# Tuning a minibinder against an NTF2 family protein

The target, a nuclear transport factor 2 family protein from Hyphomicrobiales: MALRDIWADYESAWAQTDPNKRSDALRRTLDGTFVYVDPNIRTEGHEQLSQYIGELQKNIPGMRVITRSFAEHHGSCLVNWTLEDGQDNAVAAGVTCGECGANGLLLKASVFYGSPAS

The starting 79-residue minibinder: SALDPFDPYGPKIRPLVFNMKDEDGNPQREIQVFVVAYDMPDEAAEELRQVIYDEVYEAAGGDDSIPINVAIFRLKKPN

Computed backbone of the complex, before any changes:
């Protein structure tokens, strides 16, 4: 399975409000040792990340992560994204560096908040 | 003015309250504020970030145990 497809499946969890379906998406795409890091939080494994996503969804009903660009090489990816609310308003933007392991599961996502230009 | 309520491109401020648990299962509250600001110069954005931080800190009772992080996402106005 291509890294782009694994990443897209992982991103779908960020819009999934059913905690069981969210956990299923995380488990099928993320290694059990997966590390998520953004400017505000670091999580390890599936449960902490699922909690964080759930909290974000409570604060931003209808949120979706929209991939704006995707590049990859040798099991690493660089993803420009925007976060939109349920009314298609932009509420955040940034760049994520993802790493995939030999087993086809993601090992790490490092998130940097970014202004598109200025 | 950045405070004009009729400006559709004035800053959009979205406070987020997170109720997480730490590794020991103890409650961990955190506040993040996402701000979308259109065509805002760097200096003005930093001033806005500080103002928002101070206001949220006071609204949270000046409680140093609650992490507060303010992120300014500077975007261009749509054509």
């Amino acid at each position: 399975m291509a890294l782009r497809d694994i990443w897209a499946d992982y991103e779908s969890a960020w819009a999934q409000t059913d905690p069981n379906k969210r956990s299923d998406a995380l488990r099928r795409t993320l290694d059990g040792t997966f590390v998520y890091v953004d400017p505000n939080i670091r999580t390890e494994g599936h449960e902490q990340l699922s909690q964080y996503i759930g909290e974000l969804q409570k604060n931003i009903p209808g949120m979706r992560v929209i991939t704006r660009s995707f590049a990859e090489h040798h099991g690493s990816c660089l993803v420009n994204w925007t976060l939109e609310d349920g009314q298609d308003n932009a509420v955040a933007a940034g760049v994520t560096c993802g790493e995939c392991g030999a087993n086809g599961l993601l090992l790490k996502a490092s998130v940097f908040y970014g202004s598109p230009a200025s | 003015s950045a405070l004009d309520p009729f400006d559709p491109y004035g800053p959009k401020i979205r406070p987020l309250v997170f109720n997480m648990k730490d590794e020991d299962g103890n409650p961990q509250r955190e506040i993040q504020v996402f701000v979308v600001a259109y065509d805002m110069p760097d200096e003005a954005a930093e001033e806005l970030r500080q103002v928002i931080y101070d206001e949220v800190y006071e609204a949270a009772g000046g409680d140093d145990s609650i992490p507060i992080n303010v992120a300014i996402f500077r975007l261009k106005k749509p054509n």

Three binder strands meet the target. Strand 1 follows the target helix bearing Tyr52, Glu55 and Asn59, while strands 2 and 3 face target Asn40, Val91, Ala92 and Tyr113.

Every structure and outcome here is computed, with nothing measured in a lab. All mutations are in the binder, and each variant is compared with the parent sequence, the best design so far.

## Phe73Tyr

Problem: Does Phe73Tyr push predicted affinity up or down?

Solution: Down, sharply. On strand 3, Phe73 rests against target Ala92, Ala93 and Tyr113. Tyrosine adds only a hydroxyl, yet no reliable complex emerges, suggesting little room for a longer ring system.

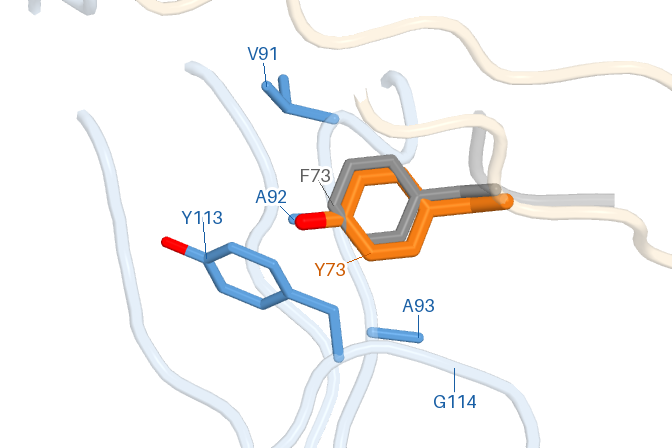
Phe73Tyr near target Ala92, Ala93 and Tyr113, with the old side chain gray, the new one orange and target residues blue. Only one of the repeated predictions is pictured each time, with dashes for its possible hydrogen bonds; the discussion ignores those that don't recur across predictions.

## Arg74Pro

Problem: What's the binding verdict on Arg74Pro?

Solution: Indifferent, with no real change predicted. This strand 3 position trades a backbone hydrogen bond to target Ser115 for contact with Gly114, so that bond looks dispensable. The parent stays.

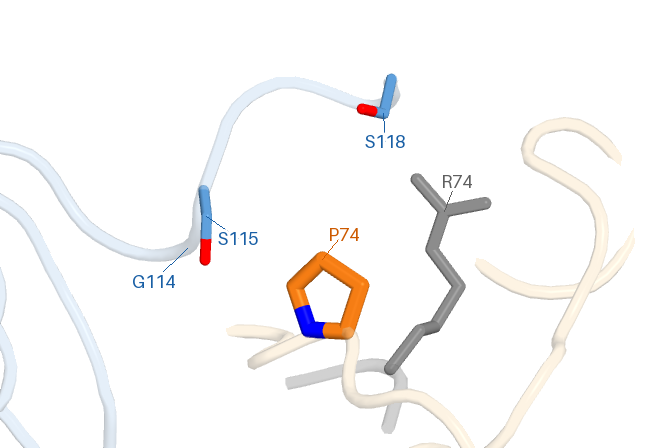
Arg74Pro beside target Gly114 and Ser115.

## Phe18Tyr and Glu30Ala

Problem: Are Phe18Tyr and Glu30Ala tolerated?

Solution: No, predicted affinity plummets. Phe18 on strand 1 lies against target Tyr52, Glu55 and Leu56, while Glu30 on strand 2 only grazes Asn40. Burying a hydroxyl could be costly, but the variant's placement is uncertain and neither mutation is isolated.

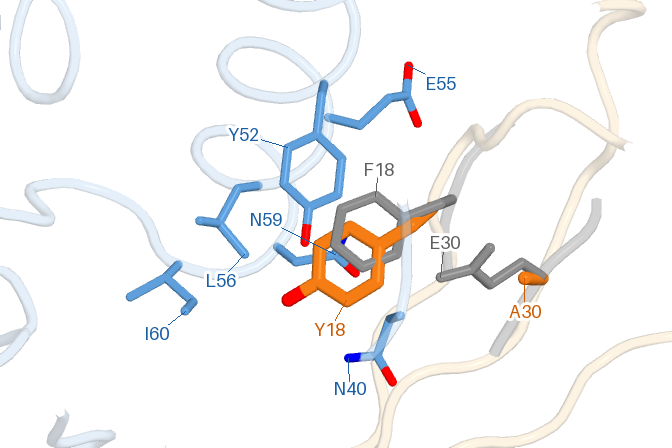
Phe18Tyr and Glu30Ala overlaid on the parent's pose, near target Asn40, Tyr52 and Leu56.

## Val17Ile, Glu23Asp, Val36Ala and Leu75Glu

Problem: Which way do Val17Ile, Glu23Asp, Val36Ala and Leu75Glu move affinity?

Solution: Down, by prediction, with no dependable docking. In the parent, Val17's backbone bonds to target Asn59, Val36 touches Val91, Leu75 touches Pro116, and loop residue Glu23 has no steady partner. Lost nonpolar contact at 36 and 75 is one possible cause.

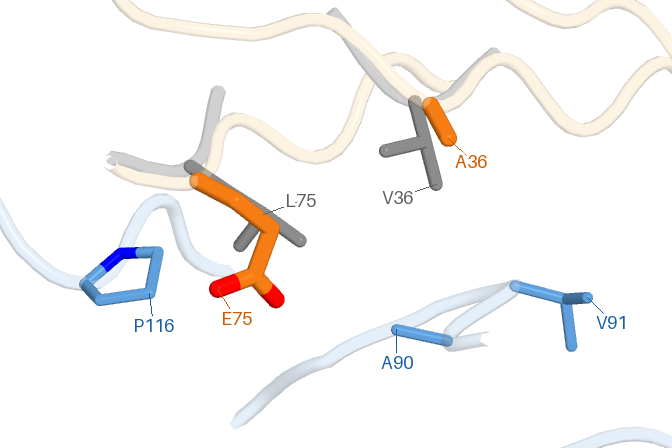
Leu75Glu and Val36Ala overlaid on the parent's pose, near target Val91 and Pro116.

## Leu16Ile

Problem: What's the verdict on Leu16Ile?

Solution: Unfavorable, with far weaker predicted binding. Leu16 on strand 1 nestles against target Asn59 and Ile60, whereas its isomer yields no convincing complex. Isoleucine branches closer to the backbone, so shape probably matters here.

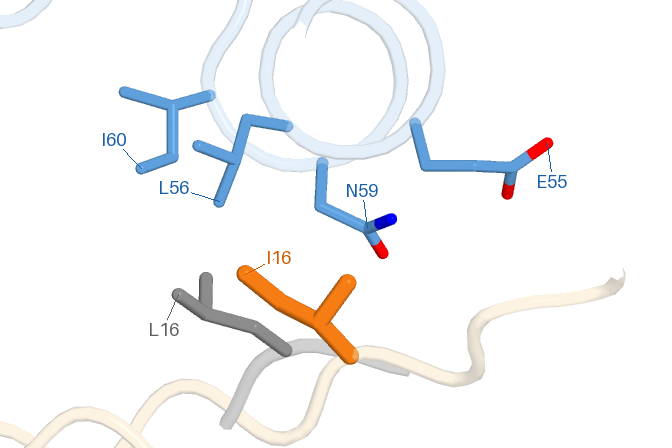
Leu16Ile beside target Asn59 and Ile60.

## Arg14Phe, Met20Ser, Glu23Leu and Phe73Trp

Problem: Can the binder take Arg14Phe, Met20Ser, Glu23Leu and Phe73Trp without losing affinity?

Solution: No, the predicted loss is large and the binding mode unresolved. The variant removes Arg14's salt bridge to target Asp85, shortens Met20 beside target Gln51 and Tyr52, and enlarges the ring at 73. Any of these could contribute.

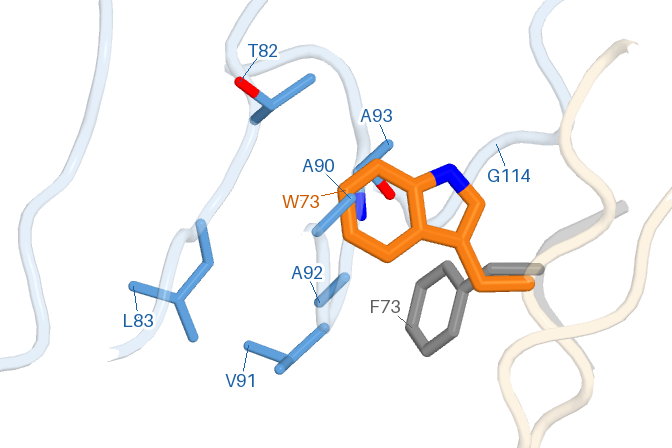
Phe73Trp overlaid on the parent's pose, near target Ala92 and Ala93.

## Pro5Ala, Pro15Ile, Val36Thr and Arg74Pro

Problem: Do Pro5Ala, Pro15Ile, Val36Thr and Arg74Pro raise or lower affinity?

Solution: They raise predicted affinity, and all four enter the parent sequence. Helix residue 5 stays off the interface, Ile15 brushes target Asn59 as proline did, and Thr36 keeps the contact with target Val91. Pro74, neutral alone, again gives up its bond to target Ser115. Contacts don't explain the gain, though isoleucine generally suits a strand better than proline.

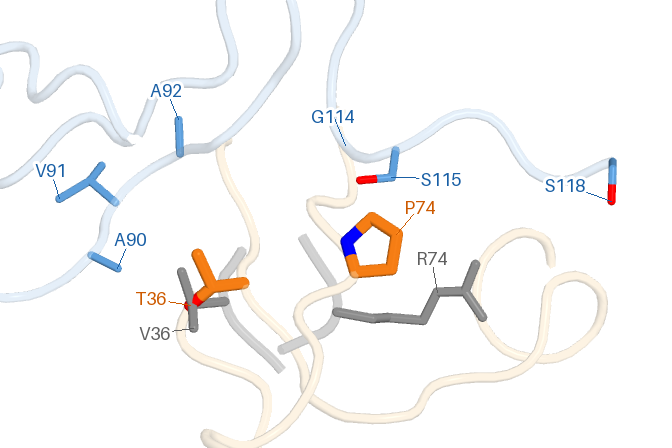
Val36Thr and Arg74Pro near target Val91, Gly114 and Ser115.

## Phe34Ser

Problem: How is Phe34Ser judged?

Solution: Very unfavorably, with much weaker binding predicted. Phe34 on strand 2 covers target Leu56, Val91 and Ala92. Serine instead hydrogen-bonds to the Val91 backbone, apparently poor compensation for uncovering a hydrophobic patch.

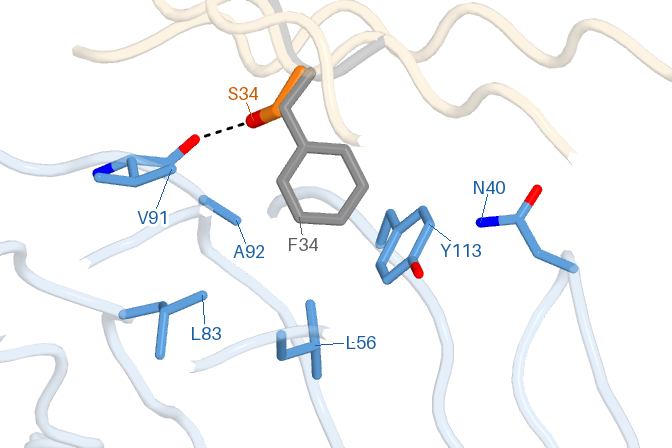
Phe34Ser among target Leu56, Val91 and Ala92.

## Met20Tyr, Ala71Asp, Phe73Tyr and Leu75Arg

Problem: Are Met20Tyr, Ala71Asp, Phe73Tyr and Leu75Arg tolerated?

Solution: No, predicted affinity falls steeply, and no trustworthy arrangement appears. Asp71 puts a charge where alanine meets target Tyr113, Tyr20 adds bulk by target Tyr52, and Arg75 replaces a marginal contact. Phe73Tyr was already damaging alone, so the others are hard to judge.

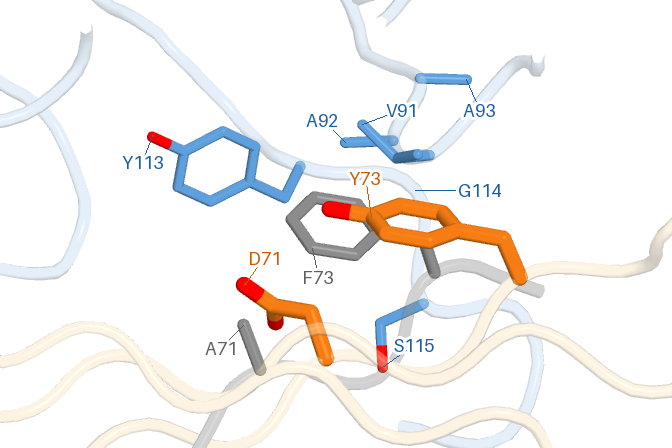
Phe73Tyr and Ala71Asp near target Ala92 and Tyr113.

## Gln28Val and Glu30Phe

Problem: Do Gln28Val and Glu30Phe send affinity up or down?

Solution: Up, by prediction, and both strand 2 mutations are kept. Position 28 has no steady partner either way. Where Glu30 skimmed target Asn40, Phe30 settles against Asn40, Ile41 and Tyr52, and binder Met20 now also reaches target Ile41. This hydrophobic cluster is a plausible cause, though the mutations are not separated.

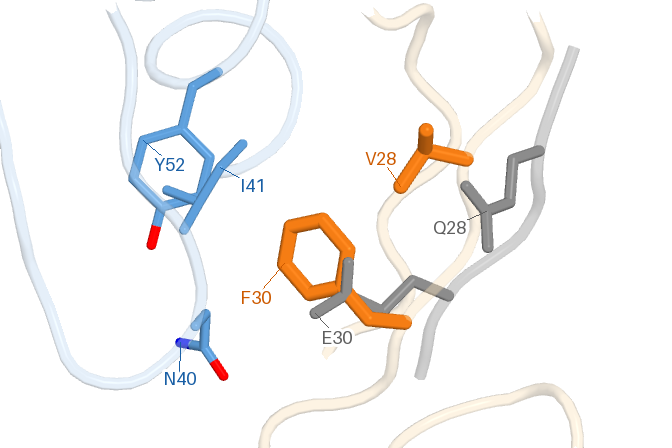
Glu30Phe and Gln28Val with target Asn40, Ile41 and Tyr52.

## Phe6Asp, Ile13Val, Gln32Ile and Phe73Asn

Problem: What's the call on Phe6Asp, Ile13Val, Gln32Ile and Phe73Asn?

Solution: Little predicted change, so the parent stands. Positions 6 and 13 lie off the interface. Ile32 cannot make glutamine's hydrogen bond to target Asn40, while the smaller Asn73 still reaches target Ala92 and Tyr113. Binder Phe30 loses its contacts, but new hydrogen bonds from binder Thr36 and Asn69 may compensate.

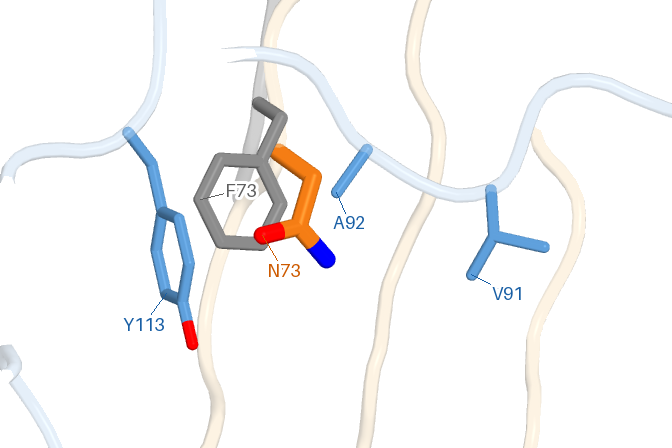
Phe73Asn near target Ala92 and Tyr113, with the parent overlaid on the new pose.

## Leu75Lys

Problem: Is Leu75Lys tolerated without loss of affinity?

Solution: Yes, predicted affinity even improves, and Lys75 joins the parent sequence. Leu75 on strand 3 has no steady partner by now, and lysine merely brushes target Ala90. That hardly explains the gain, though a charged side chain may suit an exposed spot.

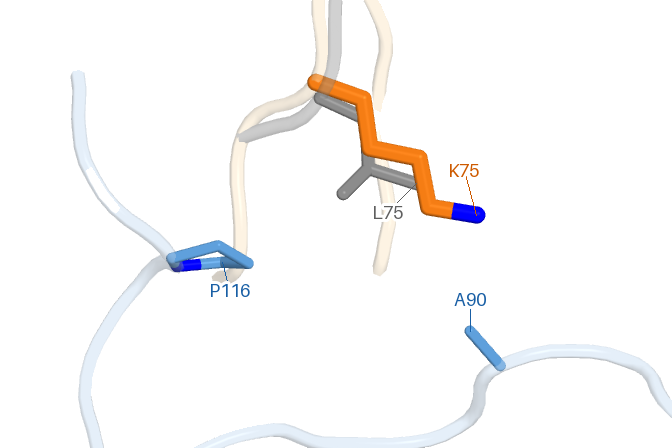
Leu75Lys near target Ala90 and Pro116.

## Arg14Met, Met20Ile, Gln32Ala and Phe73Leu

Problem: Where do Arg14Met, Met20Ile, Gln32Ala and Phe73Leu take affinity?

Solution: Far down, by prediction, with no settled pose. Met14 cannot form the salt bridge to target Asp85, Ala32 cannot offer a side-chain hydrogen bond to target Asn40, and two hydrophobic contacts change shape. No single cause can be assigned.

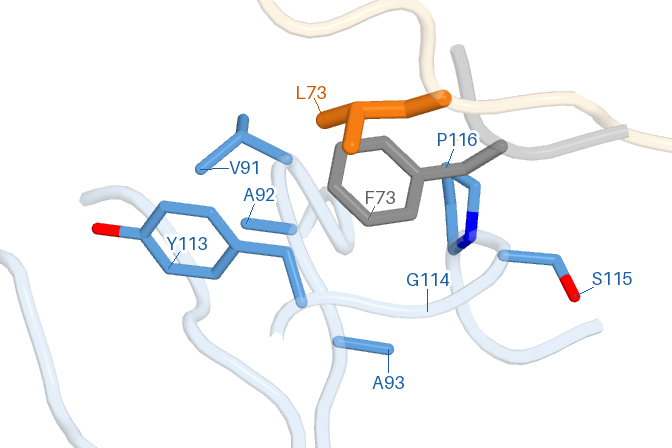
Phe73Leu near target Ala92, Ala93 and Tyr113.

## Leu16Phe and Gln32Ile

Problem: What's the verdict on Leu16Phe with Gln32Ile?

Solution: Unfavorable, with a large predicted loss. Phe16 adds contact with target Leu56, and Ile32 with Tyr52, but binder Val17 and Asn19 lose their backbone bonds to target Asn59 and Glu55. Since Ile32 appeared in a neutral variant, suspicion falls on the bulky Phe16 displacing strand 1.

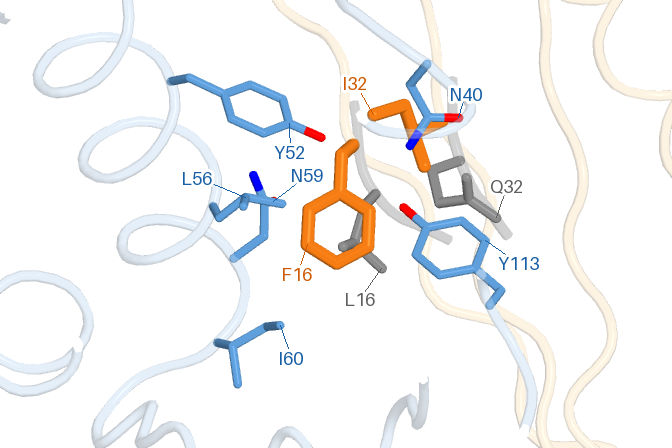
Leu16Phe and Gln32Ile near target Asn40, Leu56, Asn59 and Ile60.

## Ile15Leu, Phe18Met, Thr36Ile and Phe73Leu

Problem: Are Ile15Leu, Phe18Met, Thr36Ile and Phe73Leu tolerated?

Solution: Yes, with predicted affinity about level, so the parent remains. Met18 keeps phenylalanine's contacts with target Tyr52, Glu55 and Leu56. Leu15 still grazes target Asn59, Ile36 leans on Val91, and Leu73 retains Ala92 and Tyr113. Nonpolar substitutes seem adequate here.

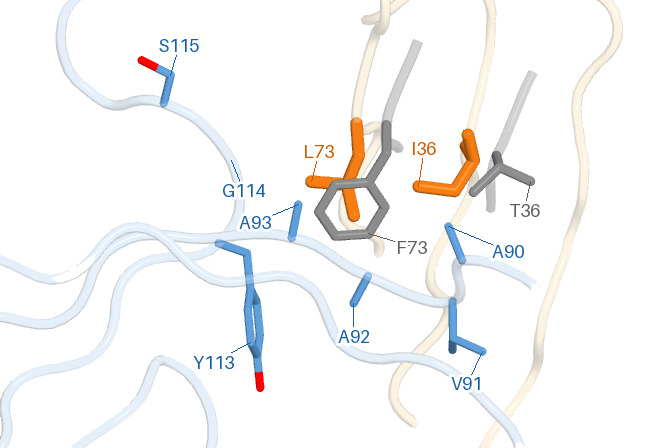
Phe73Leu and Thr36Ile near target Val91, Ala92 and Tyr113.

## Phe30Leu

Problem: Does Phe30Leu move affinity up or down?

Solution: Neither, the prediction suggests, and Phe30 stays. Leucine loses target Tyr52 but holds Asn40 and Ile41, so an aromatic ring seems optional.

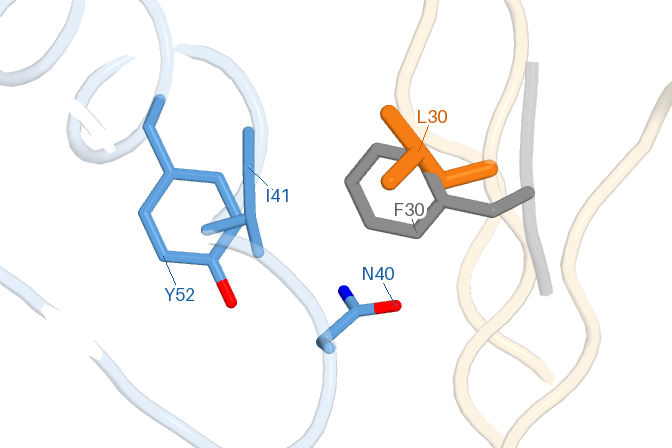
Phe30Leu beside target Asn40, Ile41 and Tyr52.

## The best design

The resulting sequence: SALDAFDPYGPKIRILVFNMKDEDGNPVRFIQVFVTAYDMPDEAAEELRQVIYDEVYEAAGGDDSIPINVAIFPKKKPN

It carries Pro5Ala, Pro15Ile, Gln28Val, Glu30Phe, Val36Thr, Arg74Pro and Leu75Lys. Its modelled interface is confident, and its predicted binding far exceeds the start's.

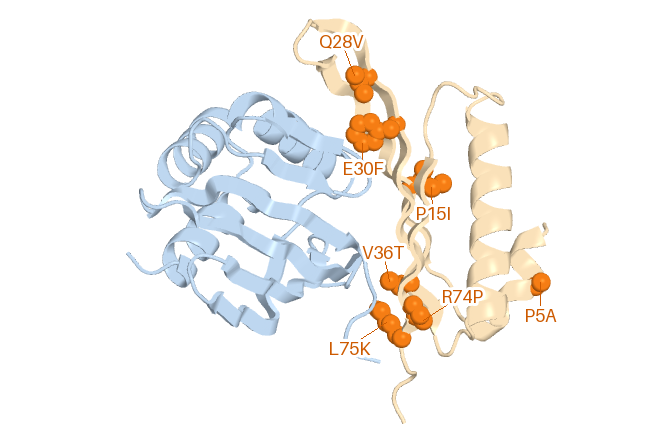
The final complex, with the target pale blue, the binder pale orange and mutated side chains as orange spheres.

## What this target wants

Along the target helix, the predictions favor leucine at binder position 16, phenylalanine or methionine at 18, and intact backbone hydrogen bonds from 17 and 19. Binder Arg14, paired with target Asp85, and Met20 look worth keeping, although they are only ever replaced alongside other residues.

On strand 2, they favor Phe34 over the patch at target Val91 and Ala92, and phenylalanine or leucine at 30 against target Ile41. On strand 3, Ala71 and Phe73 meet target Tyr113, smaller residues at 73 can pass in combination, and lysine beats leucine at 75.

The changes to avoid, on these predictions, are anything larger than phenylalanine at 73, isoleucine or probably phenylalanine at 16, and a small polar residue at 34.